Scientist: The target is a DUF493 domain-containing protein from Campylobacterales, possibly a single domain of it: MIDLSKETLALNYPCTWIYKLVCHHEKDIKEIVVDVLKTREHSVKESKTSSKGKYKSYSLELLVHNEDDRKELYKLLSDHEHIKMII

The starting nanobody, numbered sequentially rather than by an antibody scheme, is: QVQLQESGGGLVQAGGSLRLSCAASGTSLRMASGGWYRQAPGKEREFVATIFSTGGTAYADSVKGRFTISRDNAKNTVYLQMNSLKPEDTAVYYCAVLIWDDDDDGRQYYYWGQGTQVTVSS

This is the structural model for those sequences.
């Protein structure tokens, strides 16, 4: 039985993945992302639907190696003091 | 229905070149990310290269300087130019595409091609 839910039922690692990040507009997203990712190659850009208010949203894309890697990155991003939430 | 069709594989002598193509149908690649992965017999599938939706690229260390990923949005196609091929590059090469909607519902979709064989003879 194949589940066609919102998330991919099973990712075929390695693969690229996108995190949707929300940060206070005063914070430099590039500094935040480098603080978490260090030298990992990535692409980050402000979302087209990002609001003009206190918070902006960004799409961060990078290669994830396995499910543990994807989950650990989620935790590191979620725990970062300048990342308000991950959508 | 999104479909990916790889082409351009084949047999080539060491030191030679091949260009792989991944033509997409059922979606536009304009706002998508594309990538190439490979799997040799008895080995795990490994990352080769990706081109992000922003145009930036990333490569596996084993192929840096020899392979170039690119795309042609008018042809809805992602390419992998493979130069200075080595026997170690022998594998089935898979195209993958990551599509997401920037409207914040958080959905992202991953599609894979069927693979194309690349064989590099010494």
């Amino acid at each position: 039985m194949i589940d066609l839910s919102k998330e991919t039922l099973a990712l075929n690692y390695p693969c690229t993945w996108i995190y949707k990040l929300v940060c206070h507009h005063e914070k430099d997203i590039k500094e935040i992302v480098v603080d978490v990712l260090k030298t990992r190659e990535h692409s980050v850009k402000e979302s087209k639907t990002s609001s003009k208010g206190k918070y902006k949203s960004y799409s961060l894309e990078l290669l994830v190696h396995n499910e543990d890697d994807r989950k650990e990155l989620y935790k590191l991003l979620s725990d970062h003091e300048h990342i308000k939430m991950i959508i | 229905q999104v479909q990916l069709q790889e082409s351009g594989g084949g047999l080539v002598q060491a030191g030679g070149s091949l260009r792989l193509s991944c033509a997409a149908s059922g979606t536009s690649l304009r706002m998508a990310s594309g990538g190439w992965y490979r799997q040799a017999p008895g080995k795990e599938r490994e990352f080769v290269a990706t081109i992000f939706s922003t145009g930036g690229t990333a490569y596996a260390d084993s192929v840096k300087g020899r392979f170039t990923i690119s795309r042609d949005n008018a042809k809805n196609t992602v390419y992998l130019q493979m130069n200075s091929l080595k026997p170690e590059d022998t594998a089935v090469y898979y195209c993958a595409v990551l599509i997401w909607d920037d409207d914040d519902d958080g959905r992202q979709y991953y599609y894979w091609g069927q693979g194309t064989q690349v064989t590099v003879s010494s």

Colleague: All structures and binding effects here are computed estimates, untested by experiment.

Scientist: The first candidate carries S53T and Y110F. Binder Ser53 grazes target Lys45 and Glu61, while Tyr110 rests against target Cys15 and Thr16, hydrogen-bonding to the latter's backbone. True or false: predicted binding is weaker than the starting design's.

Colleague: True, much weaker, with no reliable pose. Losing the tyrosine hydroxyl may matter, but the mutations aren't separated. The start remains the incumbent.

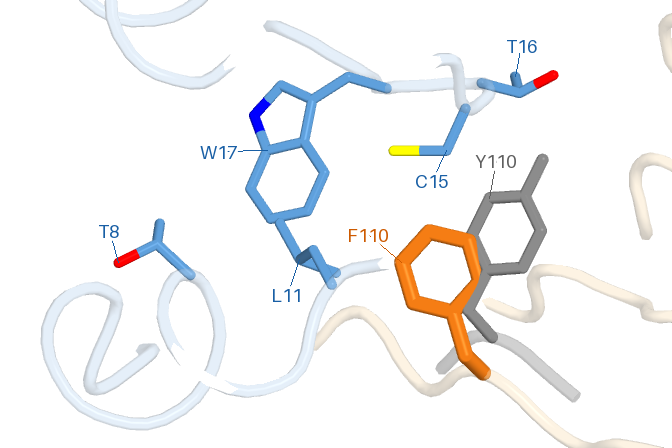
Y110F near target Cys15 and Thr16, with the old side chain gray, the new one orange and target residues blue. These views use one predicted model apiece and draw its polar contacts as dashes; the text goes by what most predictions agree on, which may be fewer bonds.

Scientist: In CDR3, Asp102 contacts target Ser47, Lys48 and Thr49. Does D102E bind more tightly than the incumbent in the model?

Colleague: No, about as tightly, so it isn't kept. The longer acid preserves those contacts and adds a backbone hydrogen bond to target Lys20, apparently to little effect.

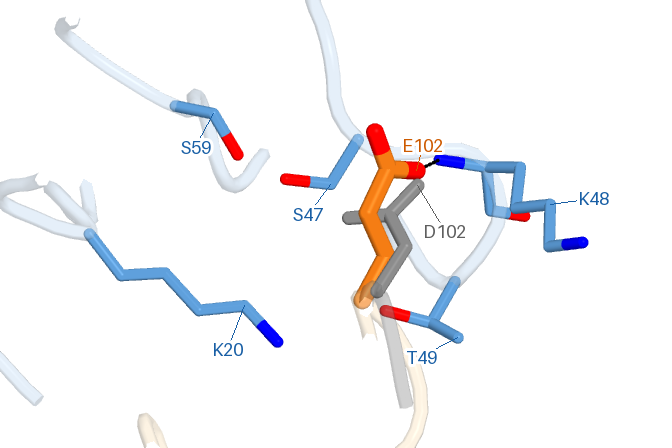
D102E with target Lys20, Ser47, Lys48 and Thr49.

Scientist: Ser33 in CDR1 hydrogen-bonds to target Glu61. Is S33V expected to bind worse?

Colleague: No, better, and it becomes the incumbent. Valine nestles against target Thr16 and Glu61, and binder Tyr37 and Ser53 gain hydrogen bonds, though Asp102 loses some contact. Filling this space is probably worth more than serine's bond.

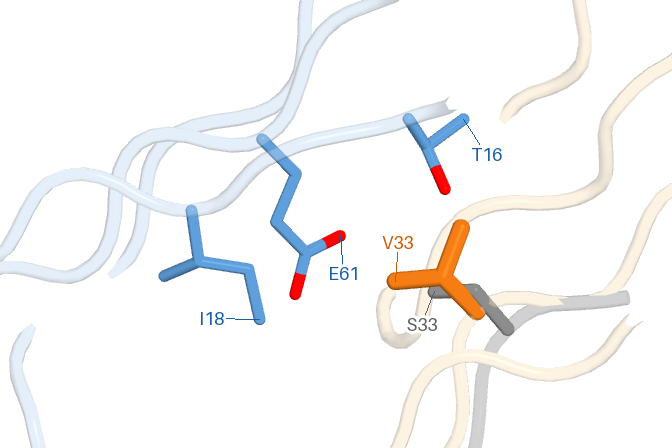
S33V with target Thr16, Ile18 and Glu61.

Scientist: Leu98 in CDR3 lies across target Thr16, Trp17 and Ile18. True or false: L98I is predicted to bind less tightly.

Colleague: True, far less, so leucine stays. Isoleucine keeps Thr16 and Ile18 but misses Trp17. Branching next to the backbone may fit poorly here, though the contacts hardly explain so large a drop.

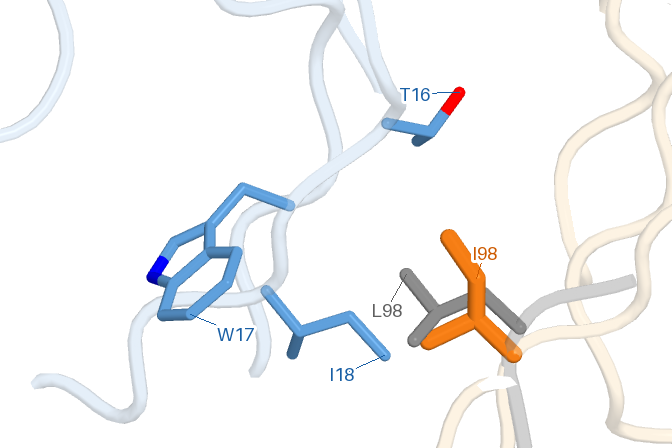
L98I with target Thr16, Trp17 and Ile18.

Scientist: Ala58 touches target Glu41. Gln108 leans on target Trp17 and Ile18 and hydrogen-bonds to the Ile18 backbone. Does A58H with Q108W tighten predicted binding?

Colleague: No, it weakens it greatly, and no dependable pose emerges. Either larger side chain could crowd the interface, and tryptophan lacks glutamine's amide.

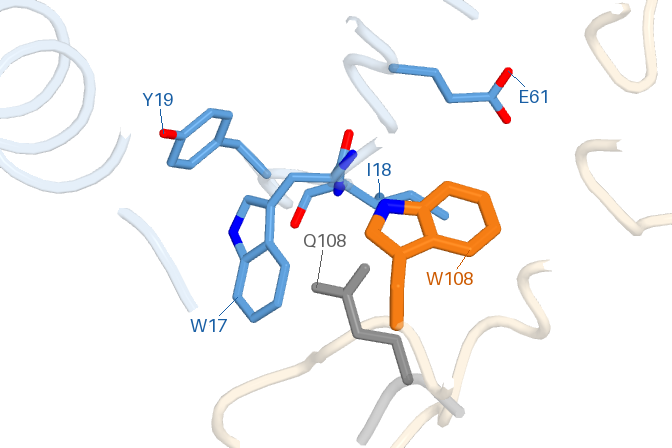
Q108W overlaid on the earlier pose, near target Trp17 and Ile18.

Scientist: Met31 only brushes target Lys45 and Lys48, and Asp102 now contacts target Lys48 and Thr49. Is M31E with D102E going to bind worse in the model?

Colleague: No, better, and both carry forward. Glu31 forms salt bridges with both lysines, while Glu102 forms one with target Lys20 and hydrogen-bonds to Thr49. Charge pairing is the likely reason. D102E alone was neutral earlier, which hints at Glu31, but the background has since changed.

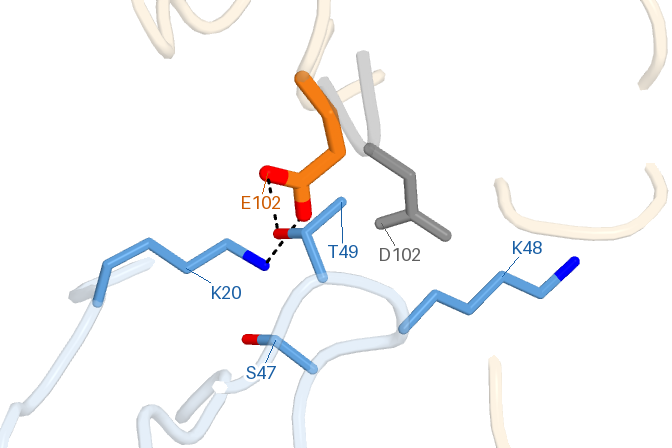
D102E with target Lys20, Lys48 and Thr49.

Scientist: L98Y with Q108W replaces two residues lying against target Trp17 and Ile18. True or false: computed binding falls below the incumbent's.

Colleague: True, far below, without a trustworthy pose. There may be too little room for large rings along that strand.

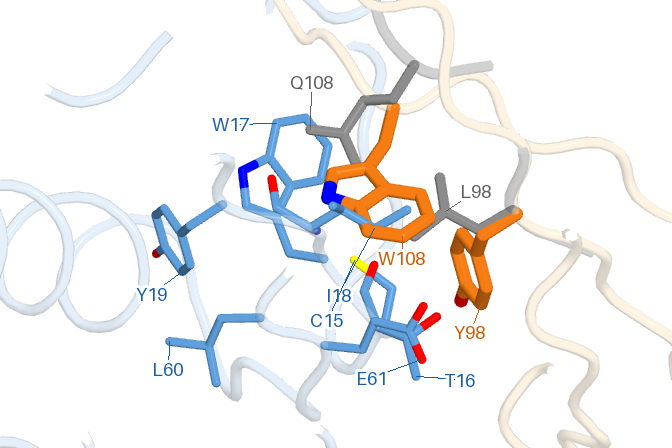
L98Y and Q108W overlaid on the earlier pose, near target Thr16, Trp17 and Ile18.

Scientist: Phe52 in CDR2 covers target His42, Ser43, Glu61 and Leu62. Tyr110 touches target Leu4 and Cys15 and hydrogen-bonds to Thr16. Does F52Y with Y110S bind more tightly, as modelled?

Colleague: No, far less tightly, and its placement is uncertain. Serine gives up a ring's worth of surface, and the added hydroxyl at 52 may not fit.

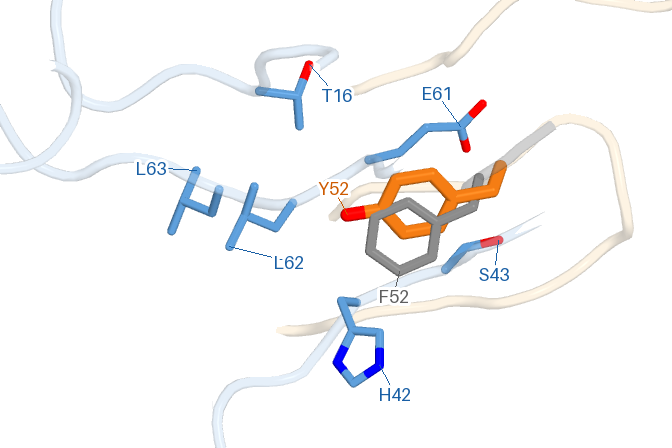
F52Y overlaid on the earlier pose, near target His42, Ser43, Glu61 and Leu62.

Scientist: Ser53 now hydrogen-bonds to target Lys45 and Glu61, and Glu102 engages target Lys20 and Thr49. Is S53T with E102D predicted to bind worse?

Colleague: No, about equally, and the incumbent stays. Threonine keeps serine's bonds and adds contact with Glu61, while the shorter aspartate loses the salt bridge. The effects may be small or may cancel. Threonine's apparent tolerance casts suspicion on Y110F in the first candidate.

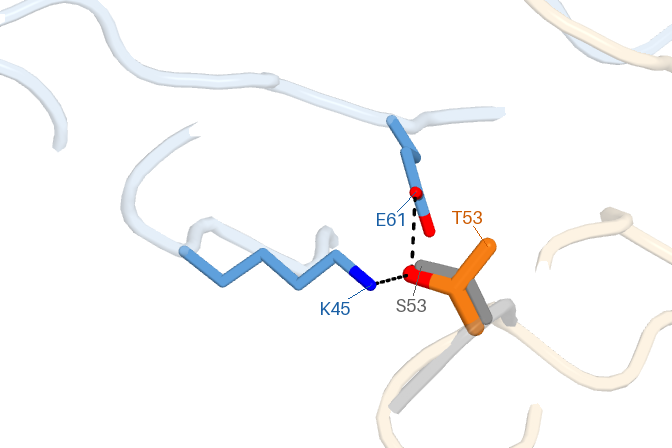
S53T with target Lys45 and Glu61.

Scientist: Glu31 pairs with target Lys45 and Lys48, whereas Arg107 sits near the like-charged target Lys6. True or false: E31G with R107F lowers predicted affinity.

Colleague: True, so neither is kept. Phe107 reaches target Met1 and removes the like charge, but Gly31 only skims Lys45. The lost salt bridges probably outweigh any gain.

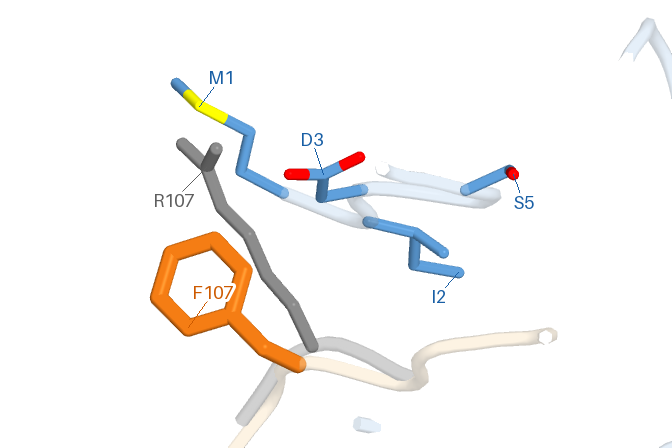
R107F near target Met1, Ile2 and Asp3.

Scientist: Phe52 covers the target patch around His42 and Glu61, and Thr57 grazes target Glu41. Does F52Q with T57H bind more tightly in the prediction?

Colleague: No, much less tightly, and in a different pose. Gln52 lands by target Leu4, Tyr74, Ile86 and Ile87, and His57 by Leu9. The ring may have anchored the original arrangement.

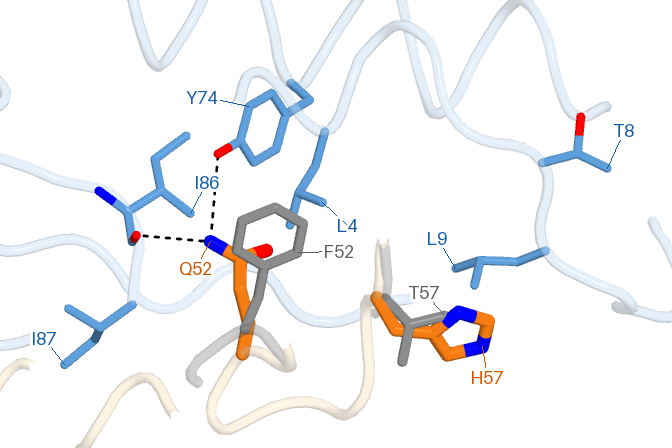
F52Q and T57H near target Leu4, Leu9, Tyr74 and Ile87, with the old binder overlaid on the new pose.

Scientist: Thr54 hydrogen-bonds to target Ser43 and touches Lys45, while Tyr109 contacts target Met1. Is T54N with Y109M expected to bind worse?

Colleague: Yes, far worse. The pose shifts: Asn54 bonds to the target's Ile18 backbone, Met109 finds no lasting partner, and binder Tyr37 and Ala58 lose contacts. Either mutation could have unsettled the fit.

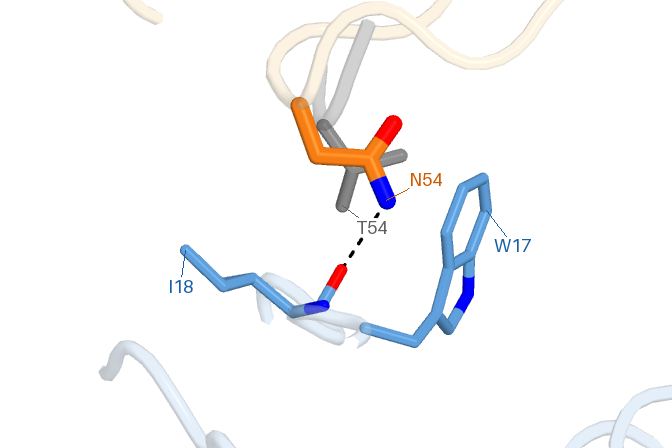
T54N near target Trp17 and Ile18, with the old binder overlaid on the new pose.

Scientist: F52Y with R107G alters the ring over target His42 and Glu61 and removes the charge near target Lys6. True or false: modelled binding weakens.

Colleague: True, sharply, and no pose is convincing. The hydroxyl is again a suspect, although glycine could also loosen CDR3.

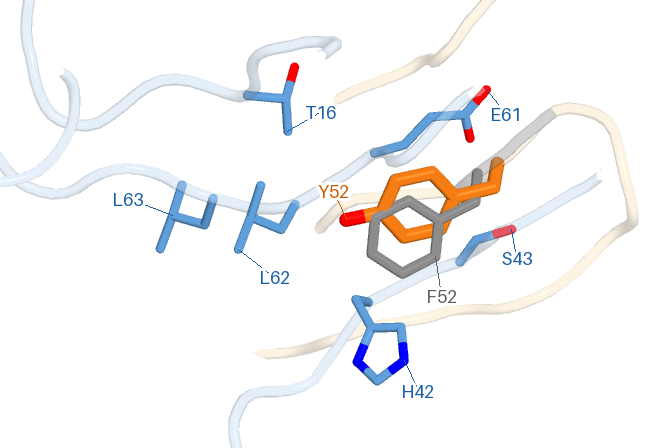
F52Y overlaid on the earlier pose, near target His42, Ser43 and Glu61.

Scientist: Ser53 bonds to target Lys45 and Glu61, and Tyr109 touches target Met1. Does S53R with Y109L improve predicted binding?

Colleague: No, it weakens it. Arg53 forms a salt bridge with Glu61 and a hydrogen bond with target Ser59, but binder Glu31 loses its bridge to Lys45, and Leu109 makes no stable contact. One new ion pair may disturb another.

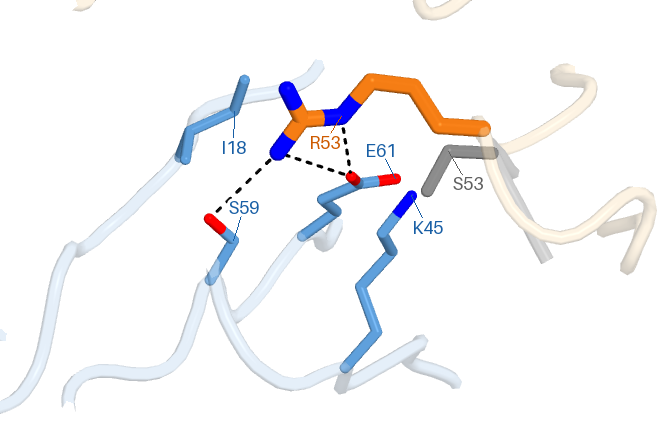
S53R with target Lys45, Ser59 and Glu61.

Scientist: S53Q with Q108L changes that same serine and the glutamine bonded to the target's Ile18 backbone. Is it going to bind worse, as computed?

Colleague: Yes, far worse, with a shifted pose. Gln53 keeps Glu61 but loses Lys45. Leu108 still touches target Trp17 and Ile18 but has no amide for the backbone bond. Those polar links probably help align the binder.

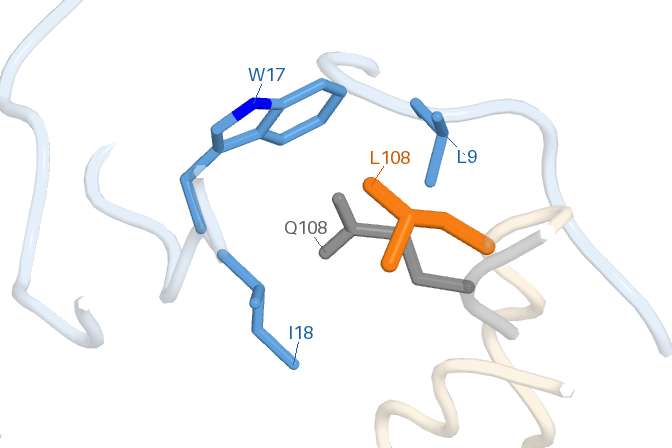
Q108L with target Trp17 and Ile18.

Scientist: Phe52 covers target His42 through Ser43 and the neighboring Glu61 and Leu62, and Trp100 rests against target Ile18 and Lys20. True or false: F52S with W100M is predicted to bind less tightly.

Colleague: True, far less, with no credible pose. Removing both rings probably sacrifices too much buried surface.

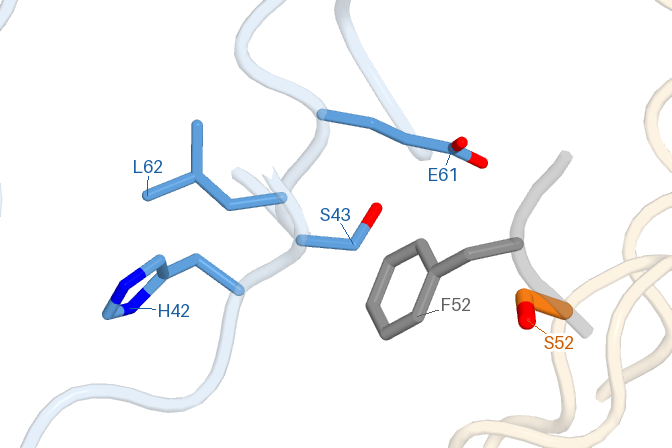
F52S with target His42, Ser43, Glu61 and Leu62.

Scientist: Does F52Y with R107Y, again replacing the ring by target His42 and the arginine near target Lys6, bind more tightly in the model?

Colleague: No, much less tightly, and the pose is unresolved. Tyr52 has fared badly with different accompanying mutations, which implicates it, though it never appears alone.

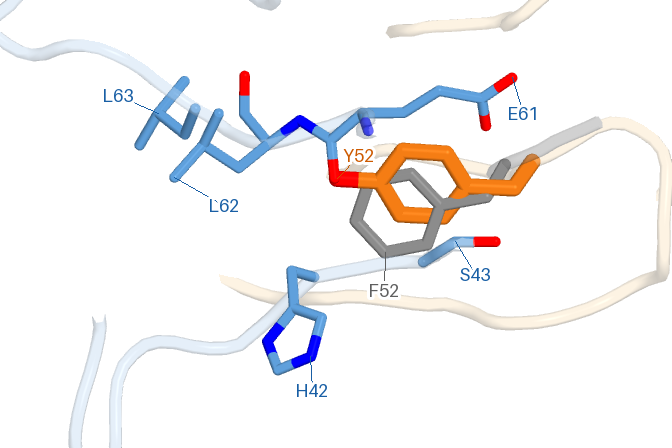
F52Y overlaid on the earlier pose, near target His42, Glu61 and Leu63.

Scientist: Thr57 makes only glancing contact with target Glu41. Is T57R expected to bind worse?

Colleague: No, about equally, so the incumbent stays. Arginine finds no steady partner, and an unpaired charge at the rim probably contributes little.

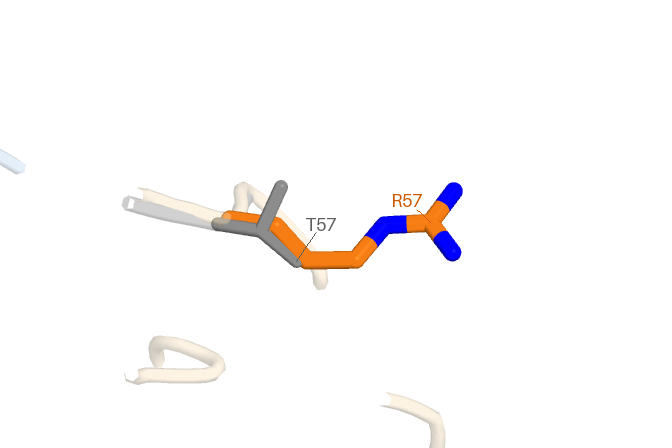
T57R, with no target residue close enough to be drawn.

Scientist: Leu98 lies across target Thr16, Trp17 and Ile18, while Asp103 has no lasting target contact. True or false: L98N with D103S weakens predicted binding.

Colleague: False; it binds more tightly and becomes the incumbent. Asn98 hydrogen-bonds to the backbone and side chain of Thr16 and still touches Ile18. Binder Val33, Tyr37 and Trp100 gain contacts too. A compact amide may suit this strand better than isoleucine or tyrosine, though Ser103, still without a partner, could help indirectly.

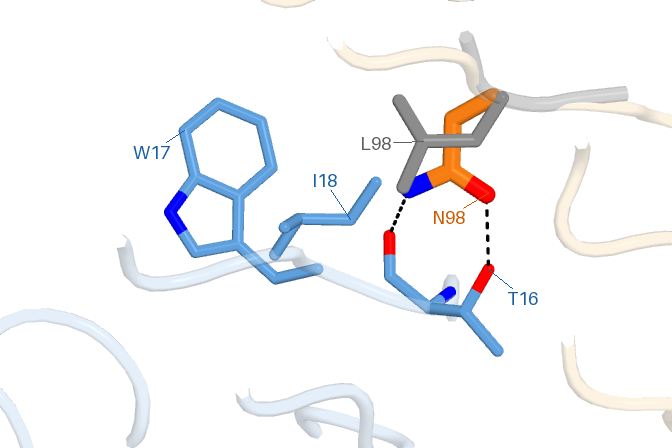
L98N with target Thr16, Trp17 and Ile18.

Scientist: Which design is best overall?

Colleague: That one, carrying M31E, S33V, L98N, D102E and D103S. It has a confidently modelled interface and far better predicted binding than the start: QVQLQESGGGLVQAGGSLRLSCAASGTSLREAVGGWYRQAPGKEREFVATIFSTGGTAYADSVKGRFTISRDNAKNTVYLQMNSLKPEDTAVYYCAVNIWDESDDGRQYYYWGQGTQVTVSS

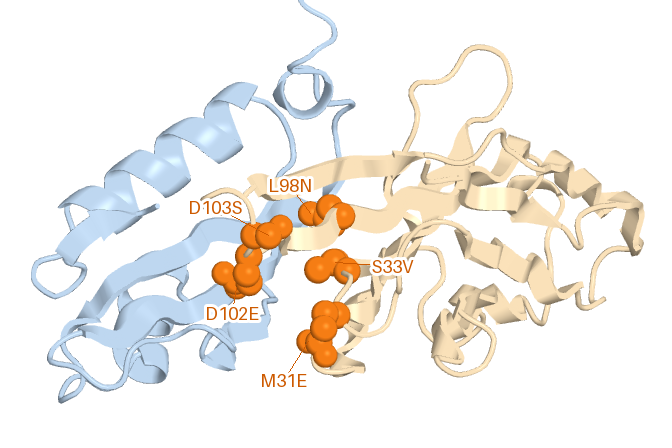
The final complex, with the target pale blue, the binder pale orange and side chains that differ from the start as orange spheres.

Scientist: What does this target want from a binder?

Colleague: The predictions favor meeting the target's strand from Cys15 to Ile18 with both close packing and hydrogen bonds. Binder Val33 and Trp100 supply nonpolar surface, while Tyr37, Asn98, Gln108 and Tyr110 bond to its backbone. On the target's Ser43 and Glu61 side, they favor phenylalanine at binder position 52 and small hydroxyl side chains at 53 and 54. They also favor acids facing the target's lysines: Glu31 for Lys45 and Lys48 and, less decisively, Glu102 for Lys20.

They argue against isoleucine at 98, large rings at 98 or 108, long side chains at 53, and replacing Phe52 or Tyr110. Of those warnings, only the first rests on an isolated mutation, so the others are less certain.